Target, a bacterial GIY-YIG domain-containing protein: MSWFVYIVECCDETLYCGITCDIARRLNEHNGTLSGGAKYTASRRPVRLVASAEVESRAEAARIEARIKKLPKRKKLNFIASLKQI

Starting binder, a nanobody: QVQLQESGGGLVQPGGSLRLSCAASGSVSGIKLMGWYRQPPGKQREWVATIRSSGTTYYADSVKGRFAISRDNAKNTVYLQMNDLKPEDTAVYYCNALKGRRQSWGQGTQVTVSS

Structure prediction before any mutation:
Amino acid sequence: MSWFVYIVECCDETLYCGITCDIARRLNEHNGTLSGGAKYTASRRPVRLVASAEVESRAEAARIEARIKKLPKRKKLNFIASLKQI
Amino acid sequence: QVQLQESGGGLVQPGGSLRLSCAASGSVSGIKLMGWYRQPPGKQREWVATIRSSGTTYYADSVKGRFAISRDNAKNTVYLQMNDLKPEDTAVYYCNALKGRRQSWGQGTQVTVSS
Repeated sequence: MSWFVYIVECCDETLYCGITCDIARRLNEHNGTLSGGAKYTASRRPVRLVASAEVESRAEAARIEARIKKLPKRKKLNFIASLKQI
Repeated sequence: QVQLQESGGGLVQPGGSLRLSCAASGSVSGIKLMGWYRQPPGKQREWVATIRSSGTTYYADSVKGRFAISRDNAKNTVYLQMNDLKPEDTAVYYCNALKGRRQSWGQGTQVTVSS
């Protein structure tokens, strides 16, 4: 089972970071095609995927998510892009 | 605080049109987004359309090409022009405004599409 850390851009141009094992399903949840989204994104629809990275485990995804949430907006995308190298 | 007042709902036959209005009042400076959501009978509220303060518009796939969201800044009013209405468009339509982290909702207006 693959785990991902991802970033979506919301309609108000803010970023939301999360983790999932299925990016397509999670986007549908955020945009309301499926139930189970997040309060933050529900009032900022539509949202679109702007970055993702596959990671080795759920625990690693959660650790990386926490680091991304502490970064300034302008650094979040660069950080997740560095994870995709190799 | 932002107050929202919707109008323009009603009963219409399939293929017909309606125009919804949402007048914003109160502390309207700084609204980032305004939008329309709808709640069909027995279902959860779903997103319909969004307009940004810049004027950029977005639509759910189910209404794209049939509905148009627009804004009159002088009146602080957002409209939803609904064309080629179908029975599945039957719902209570709600206006929403986002300012900072705070969202405001209108009372809702009923749209019924039935032959």

The site on the target combines a loop at C11 and D12, the strand residue E13, helical Y40, A42 and S43, and further loop residues S35, R44, R45 and P46. It offers acidic and basic side chains, exposed backbone, and small nonpolar surfaces at C11 and P46. Residues are numbered sequentially along each chain, without an antibody numbering scheme. Every structure and binding outcome here is a prediction from modelled complexes, not a measurement.

## Round 1: position 103

Binder Q103, in CDR3, only grazes target S43. What does trimming it with Q103A do?

Prediction: The modelled interaction gets stronger. A103 still just brushes target S43, but binder N96 now hydrogen bonds to that serine's backbone and binder W105 packs against it. The smaller side chain may let its neighbours settle closer. Q103A is carried forward.

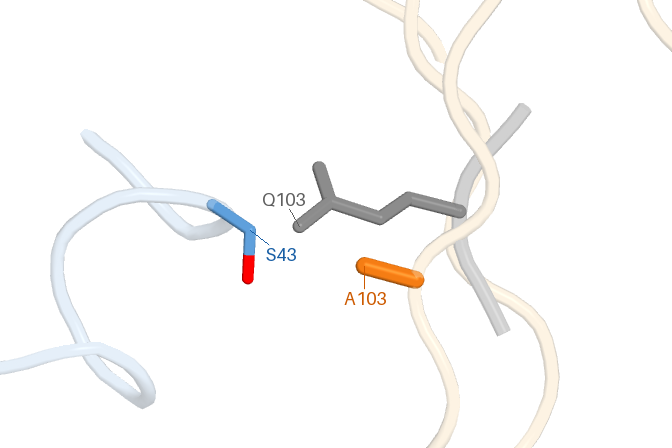
Q103A beside target S43, with the old side chain in gray, the new one in orange and target residues in blue. Each close-up shows one of several predicted models, with close polar atoms joined by dashes; the text goes by what most predictions agree on, which may be fewer bonds.

## Round 2: positions 34 and 98

Binder M34, in CDR1, has no lasting contact with the target, while L98, in CDR3, rests against target D12 and R44. How do M34R and L98V fare together?

Prediction: Computed binding goes up by a large margin. Binder R34 also makes no lasting contact, and V98 keeps both of leucine's partners. Binder L33 gains target R44, while binder T50 loses target C11. A compact valine may leave more room around the target's arginine, but neither substitution can be credited alone. Both are kept.

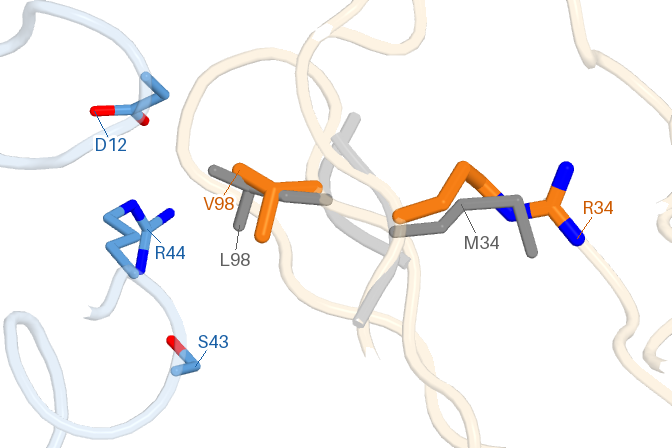
M34R and L98V, shown with target D12, S43 and R44.

## Round 3: position 33

Binder L33, in CDR1, now lies against target C11, D12 and R44. L33I keeps the size and moves the branch point toward the backbone. Does that matter?

Prediction: Predicted affinity rises. I33 touches the same residues, and binder T50 recovers its packing on target C11. Since both side chains are hydrophobic, the likely difference is a better fit of shape. L33I joins the best design so far.

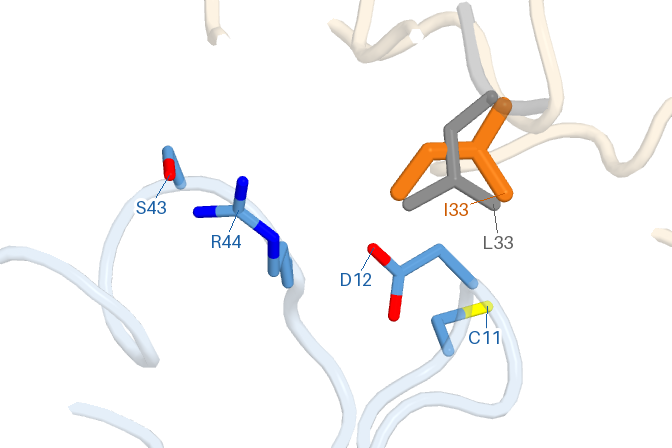
L33I among target C11, D12, S43 and R44.

## Round 4: positions 33 and 52

Binder I33 packs against target C11, D12 and R44. Binder R52, in CDR2, hydrogen bonds to the backbone of target C11 and forms a salt bridge with target E13. What happens with I33Y and R52Y?

Prediction: The variant is a far poorer predicted binder, and the model cannot place it reliably on the target. Two bulky rings may crowd this part of the site, though the blame cannot be divided between them. Both are dropped.

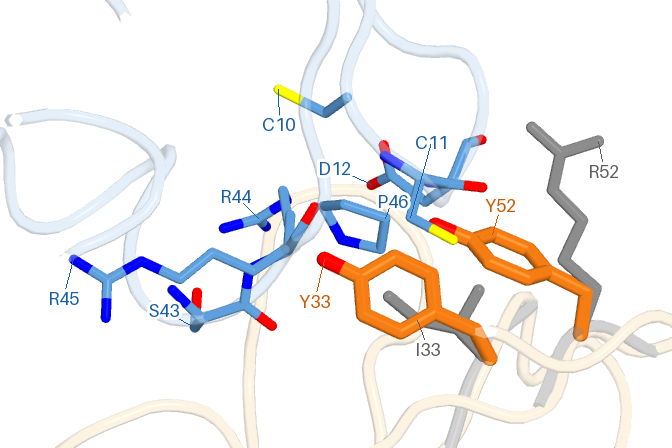
I33Y and R52Y laid onto the earlier design's pose, near target C11, D12 and R44.

## Round 5: position 96

Binder N96, at the base of CDR3, hydrogen bonds to the backbone of target S43. What follows from N96L, which puts a hydrocarbon there?

Prediction: Predicted binding is sharply reduced, and no trustworthy pose emerges. Without one the cause is uncertain, but leucine's nonpolar bulk may fit badly beside the target's polar backbone. N96 stays.

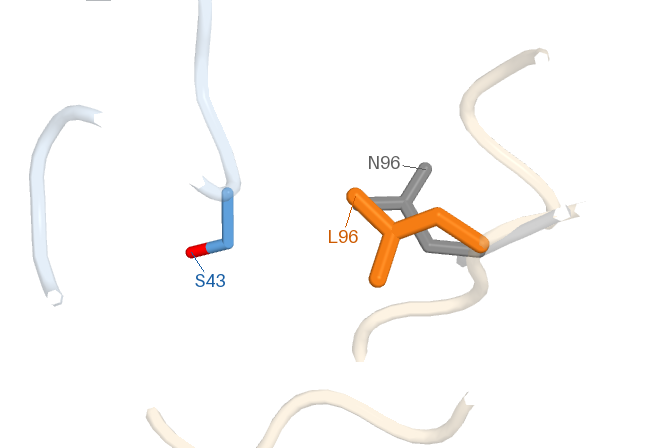
N96L next to target S43.

## Round 6: positions 52 and 102

Binder R52 engages the backbone of target C11 and the charge of target E13, while R102, in CDR3, only skims target R44. Can lysine stand in for both, as R52K and R102K?

Prediction: Computed binding is essentially unchanged. K52 keeps the salt bridge and packs on target C11 in place of the hydrogen bond, and K102 remains marginal. Neither position appears to need arginine specifically. With no gain, both arginines remain.

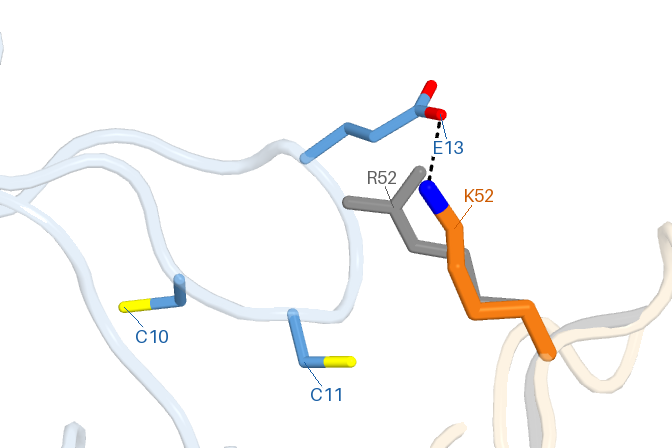
R52K with target C10, C11 and E13.

## Round 7: position 52

R52H puts a shorter, mostly neutral side chain in place of the binder arginine that reaches target C11 and E13. How does the interface respond?

Prediction: Predicted affinity holds about level. H52 hydrogen bonds to target E13, and binder K32, in CDR1, takes over the salt bridge. The glutamate seems content with different polar partners. R52H is not adopted.

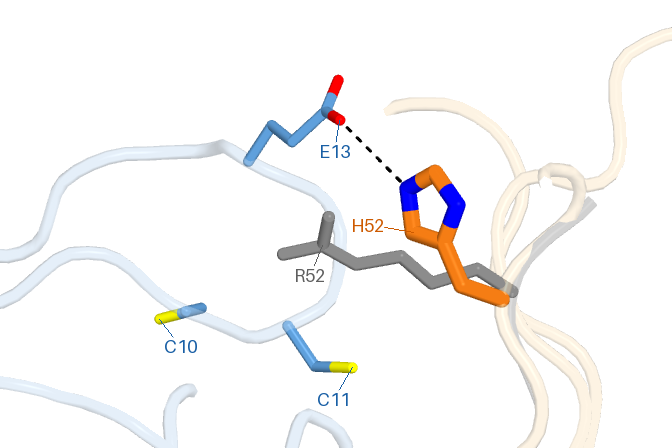
R52H facing target C10, C11 and E13.

## Round 8: positions 58 and 100

Binder Y58, in CDR2, covers target C11 and P46, and G100, in CDR3, lightly touches target D12 and R44. What do Y58Q and G100A bring?

Prediction: The modelled interaction gets much weaker. The binder shifts, Q58 retains only target P46, and A100 has no stable contact. Binder I33 loses target D12 and R44, and new contacts from binder Y37 and T50 do not compensate. Losing the ring, stiffening the loop, or both could be responsible. Neither substitution is kept.

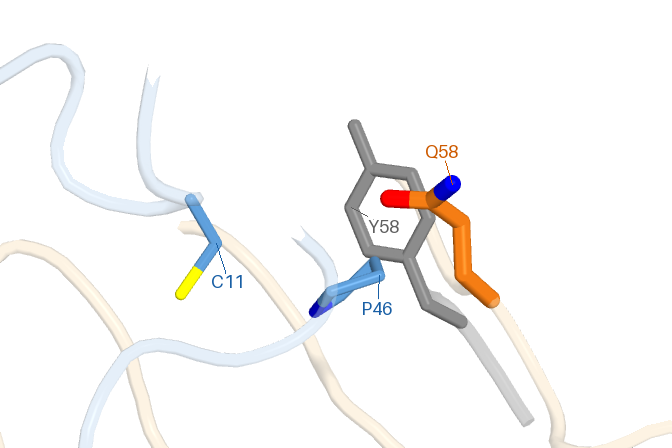
Y58Q with target C11 and P46.

## Round 9: positions 98 and 102

Binder V98 sits against target D12 and R44, and binder R102 scarcely meets that same arginine. Where do V98T and R102G lead?

Prediction: Computed binding stays about where it was. T98 hydrogen bonds to target D12 and still packs on target R44, which also bonds to the backbone of G102. Binder R52 and R101 add packing on target E13 and Y40, respectively. Threonine preserves valine's shape, and the new bonds may only repay the cost of displacing water. The best design so far stands.

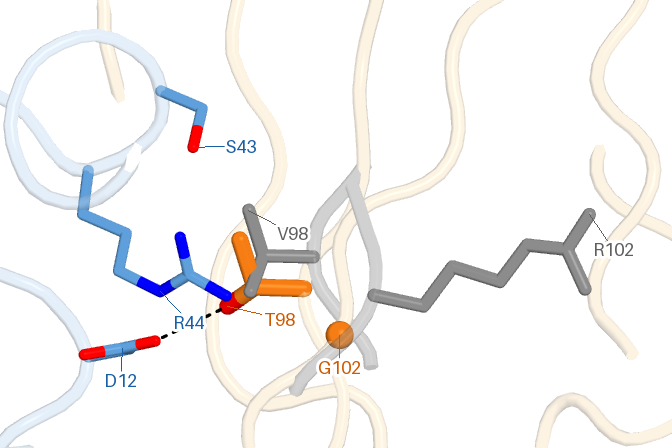
V98T and R102G near target D12, S43 and R44.

## Round 10: position 58

The ring of binder Y58 spans target C11 and P46. What if Y58E replaces it with an acid?

Prediction: Predicted affinity falls. E58 reaches target P46 but not C11, and binder I33 loses target R44. In the framework, binder Y37 moves from target A42 to R45, and binder Q44 meets target S35. Like glutamine, glutamate probably lacks the broad nonpolar face needed to cover both of tyrosine's partners. Y58 is retained.

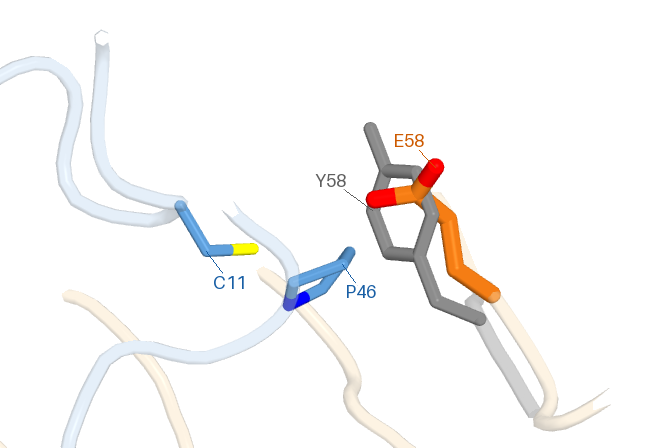
Y58E alongside target C11 and P46.

## Round 11: position 50

Binder T50, in CDR2, packs on target C11 and hydrogen bonds to the backbone of target R45. T50S removes a single methyl group. Is the difference felt?

Prediction: Computed binding goes down. S50 keeps the hydrogen bond but loses target C11, and added packing of binder R52 on target E13 does not make up for it. The methyl probably fills useful space against the cysteine. T50 stays.

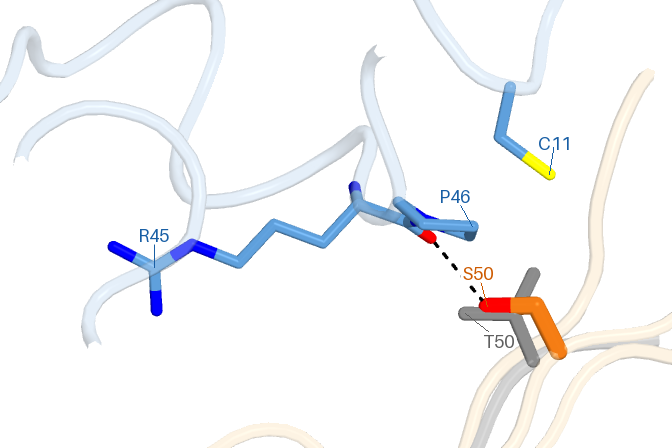
T50S with target C11, R45 and P46.

## Round 12: positions 33 and 102

Binder I33 touches target C11, D12 and R44, whereas binder R102 only grazes the last of these. What comes of shortening both with I33V and R102K?

Prediction: This is a poorer predicted binder. V33 no longer reaches target R44, and K102 stays peripheral. Among other rearrangements, binder Y58 loses target C11. R102K was tolerated in round 6, so the shorter valine is the likelier cause, although neither is tested alone. Both are discarded.

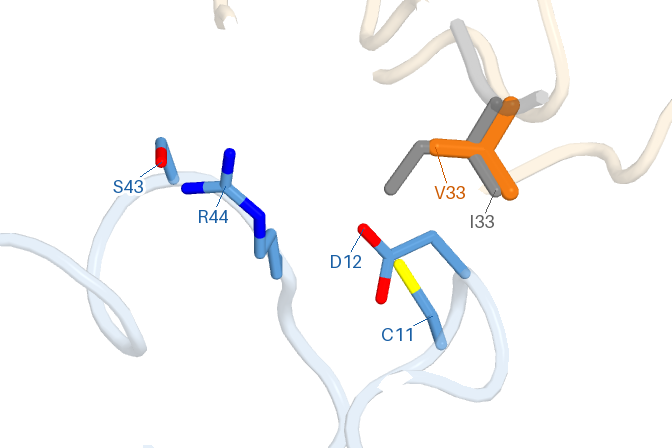
I33V amid target C11, D12, S43 and R44.

## Round 13: positions 58 and 96

Binder Y58 lies on target C11 and P46, and binder N96 bonds to the backbone of target S43. What is the effect of Y58F with N96T?

Prediction: Predicted binding is about the same. F58 keeps both contacts, suggesting that the ring matters more than the hydroxyl. T96 has no persistent contact, binder R52 loses its salt bridge, and binder Y37 gains a bond to the backbone of target R45. The hydrogen bond from position 96 thus looks dispensable, and its loss alone is unlikely to explain round 5. The pair is not carried forward.

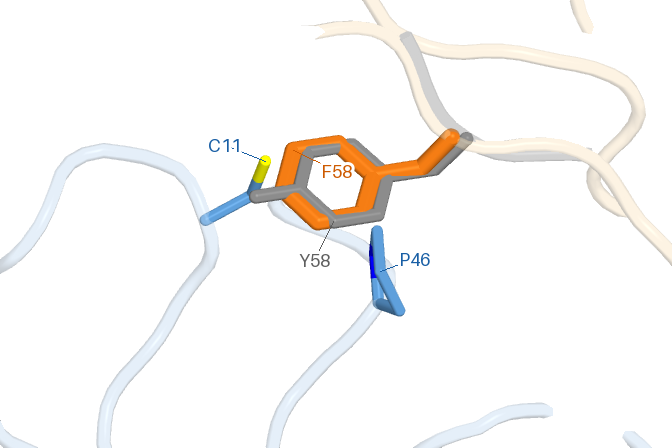
Y58F against target C11 and P46.

## Round 14: positions 32 and 33

Binder K32 packs on target D12, and its neighbour I33 on target C11, D12 and R44. How does K32H combined with I33L compare?

Prediction: The modelled interaction gets weaker. H32 hardly touches target D12, while L33 keeps isoleucine's partners. Round 3 already favored isoleucine over leucine, so that reversal could explain the drop, though removing a positive charge near the aspartate may contribute. K32 and I33 remain.

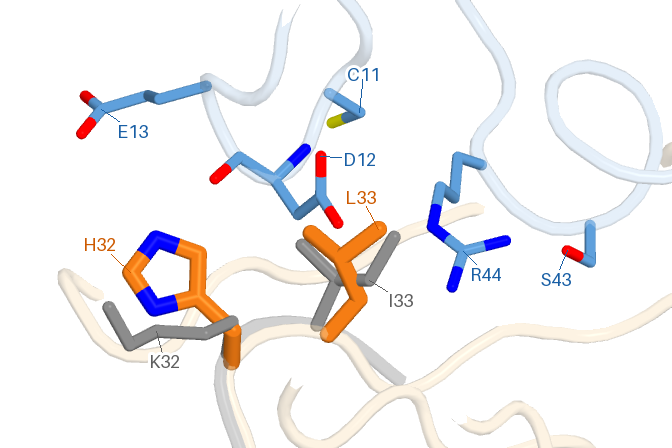
K32H and I33L with target C11, D12, E13, S43 and R44.

## Round 15: position 33

Binder I33 offers only hydrocarbon to target C11, D12 and R44. What changes when I33Q brings an amide?

Prediction: Predicted binding is reduced. Q33 keeps these contacts and even adds a hydrogen bond to the backbone of target D12, so the contacts do not explain the loss. A flexible polar chain may be costlier to bury than a compact hydrophobic one. I33Q is set aside.

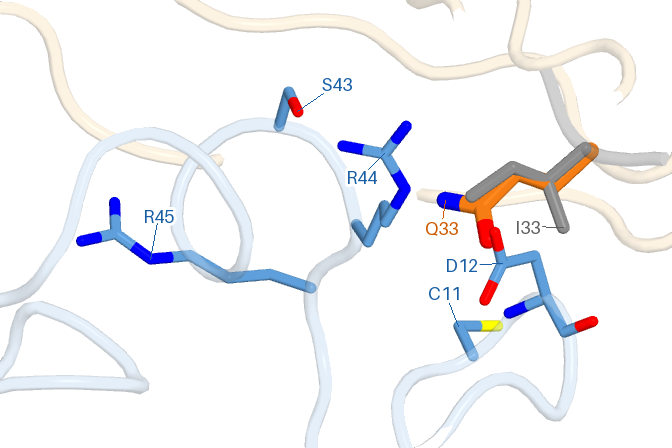
I33Q surrounded by target C11, D12, S43, R44 and R45.

## Round 16: positions 98 and 102

Binder V98 packs on both acidic D12 and basic R44 of the target, with binder R102 at the edge of R44. What results from V98E and R102K?

Prediction: Predicted affinity falls steeply. E98 forms a salt bridge with target R44 but also sits close to the like charge of target D12. K102 loses steady contact, and binder I33 loses its packing on target C11, D12 and R44. Repulsion and crowding by the glutamate are the likely causes, given that R102K was tolerated in round 6. Neither is kept.

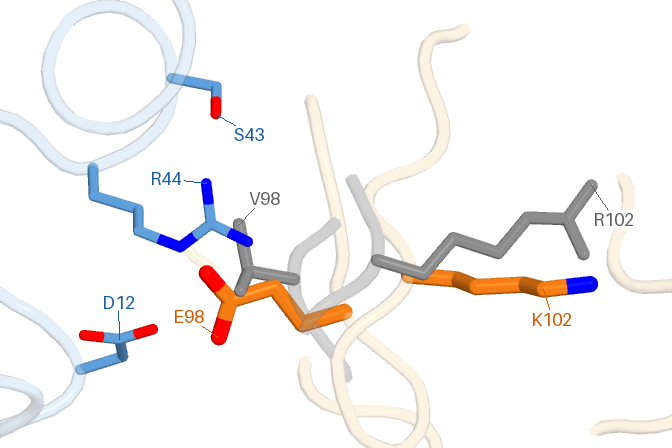
V98E and R102K near target D12, S43 and R44.

## What this target wants

The best design overall comes from round 3 and carries L33I, M34R, L98V and Q103A. It is a far better predicted binder than the start, with a confidently modelled interface.

Final sequence: QVQLQESGGGLVQPGGSLRLSCAASGSVSGIKIRGWYRQPPGKQREWVATIRSSGTTYYADSVKGRFAISRDNAKNTVYLQMNDLKPEDTAVYYCNAVKGRRASWGQGTQVTVSS

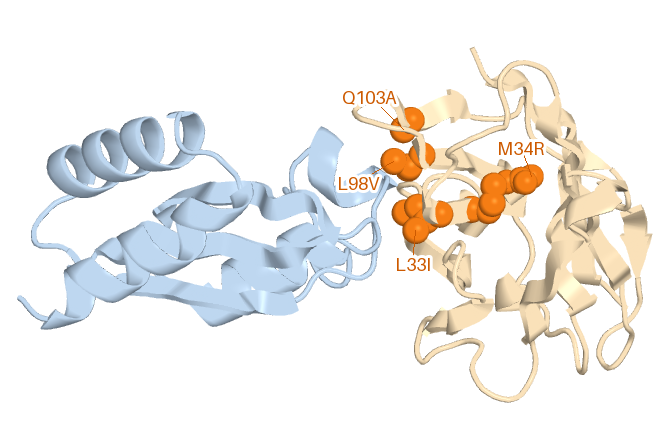
The whole final complex, with the target in pale blue, the binder in pale orange and the side chains that differ from the start as orange spheres.

The predictions favor close, compact packing on target C11, D12 and R44. Binder position 33 does best with isoleucine, and position 98 suits a small branched residue, valine or probably threonine. Binder T50 supplies a methyl for target C11 and a hydrogen bond to the backbone of target R45, while position 58 wants an aromatic ring across target C11 and P46. Framework residues Y37, W47 and W105 of the binder complete the surface over target A42, S43, R45 and P46, though none is varied here.

Near target E13, binder position 52 accepts arginine, lysine or histidine. Near target S43, the models favor alanine at binder position 103 and a small polar residue at 96, while position 102 appears permissive.

The predictions argue against paired tyrosines at binder positions 33 and 52, leucine at 96, a nonaromatic polar residue at 58, and an acid at 98 beside target D12. On this site, an extra hydrogen bond or salt bridge is not expected to make up for poorer packing.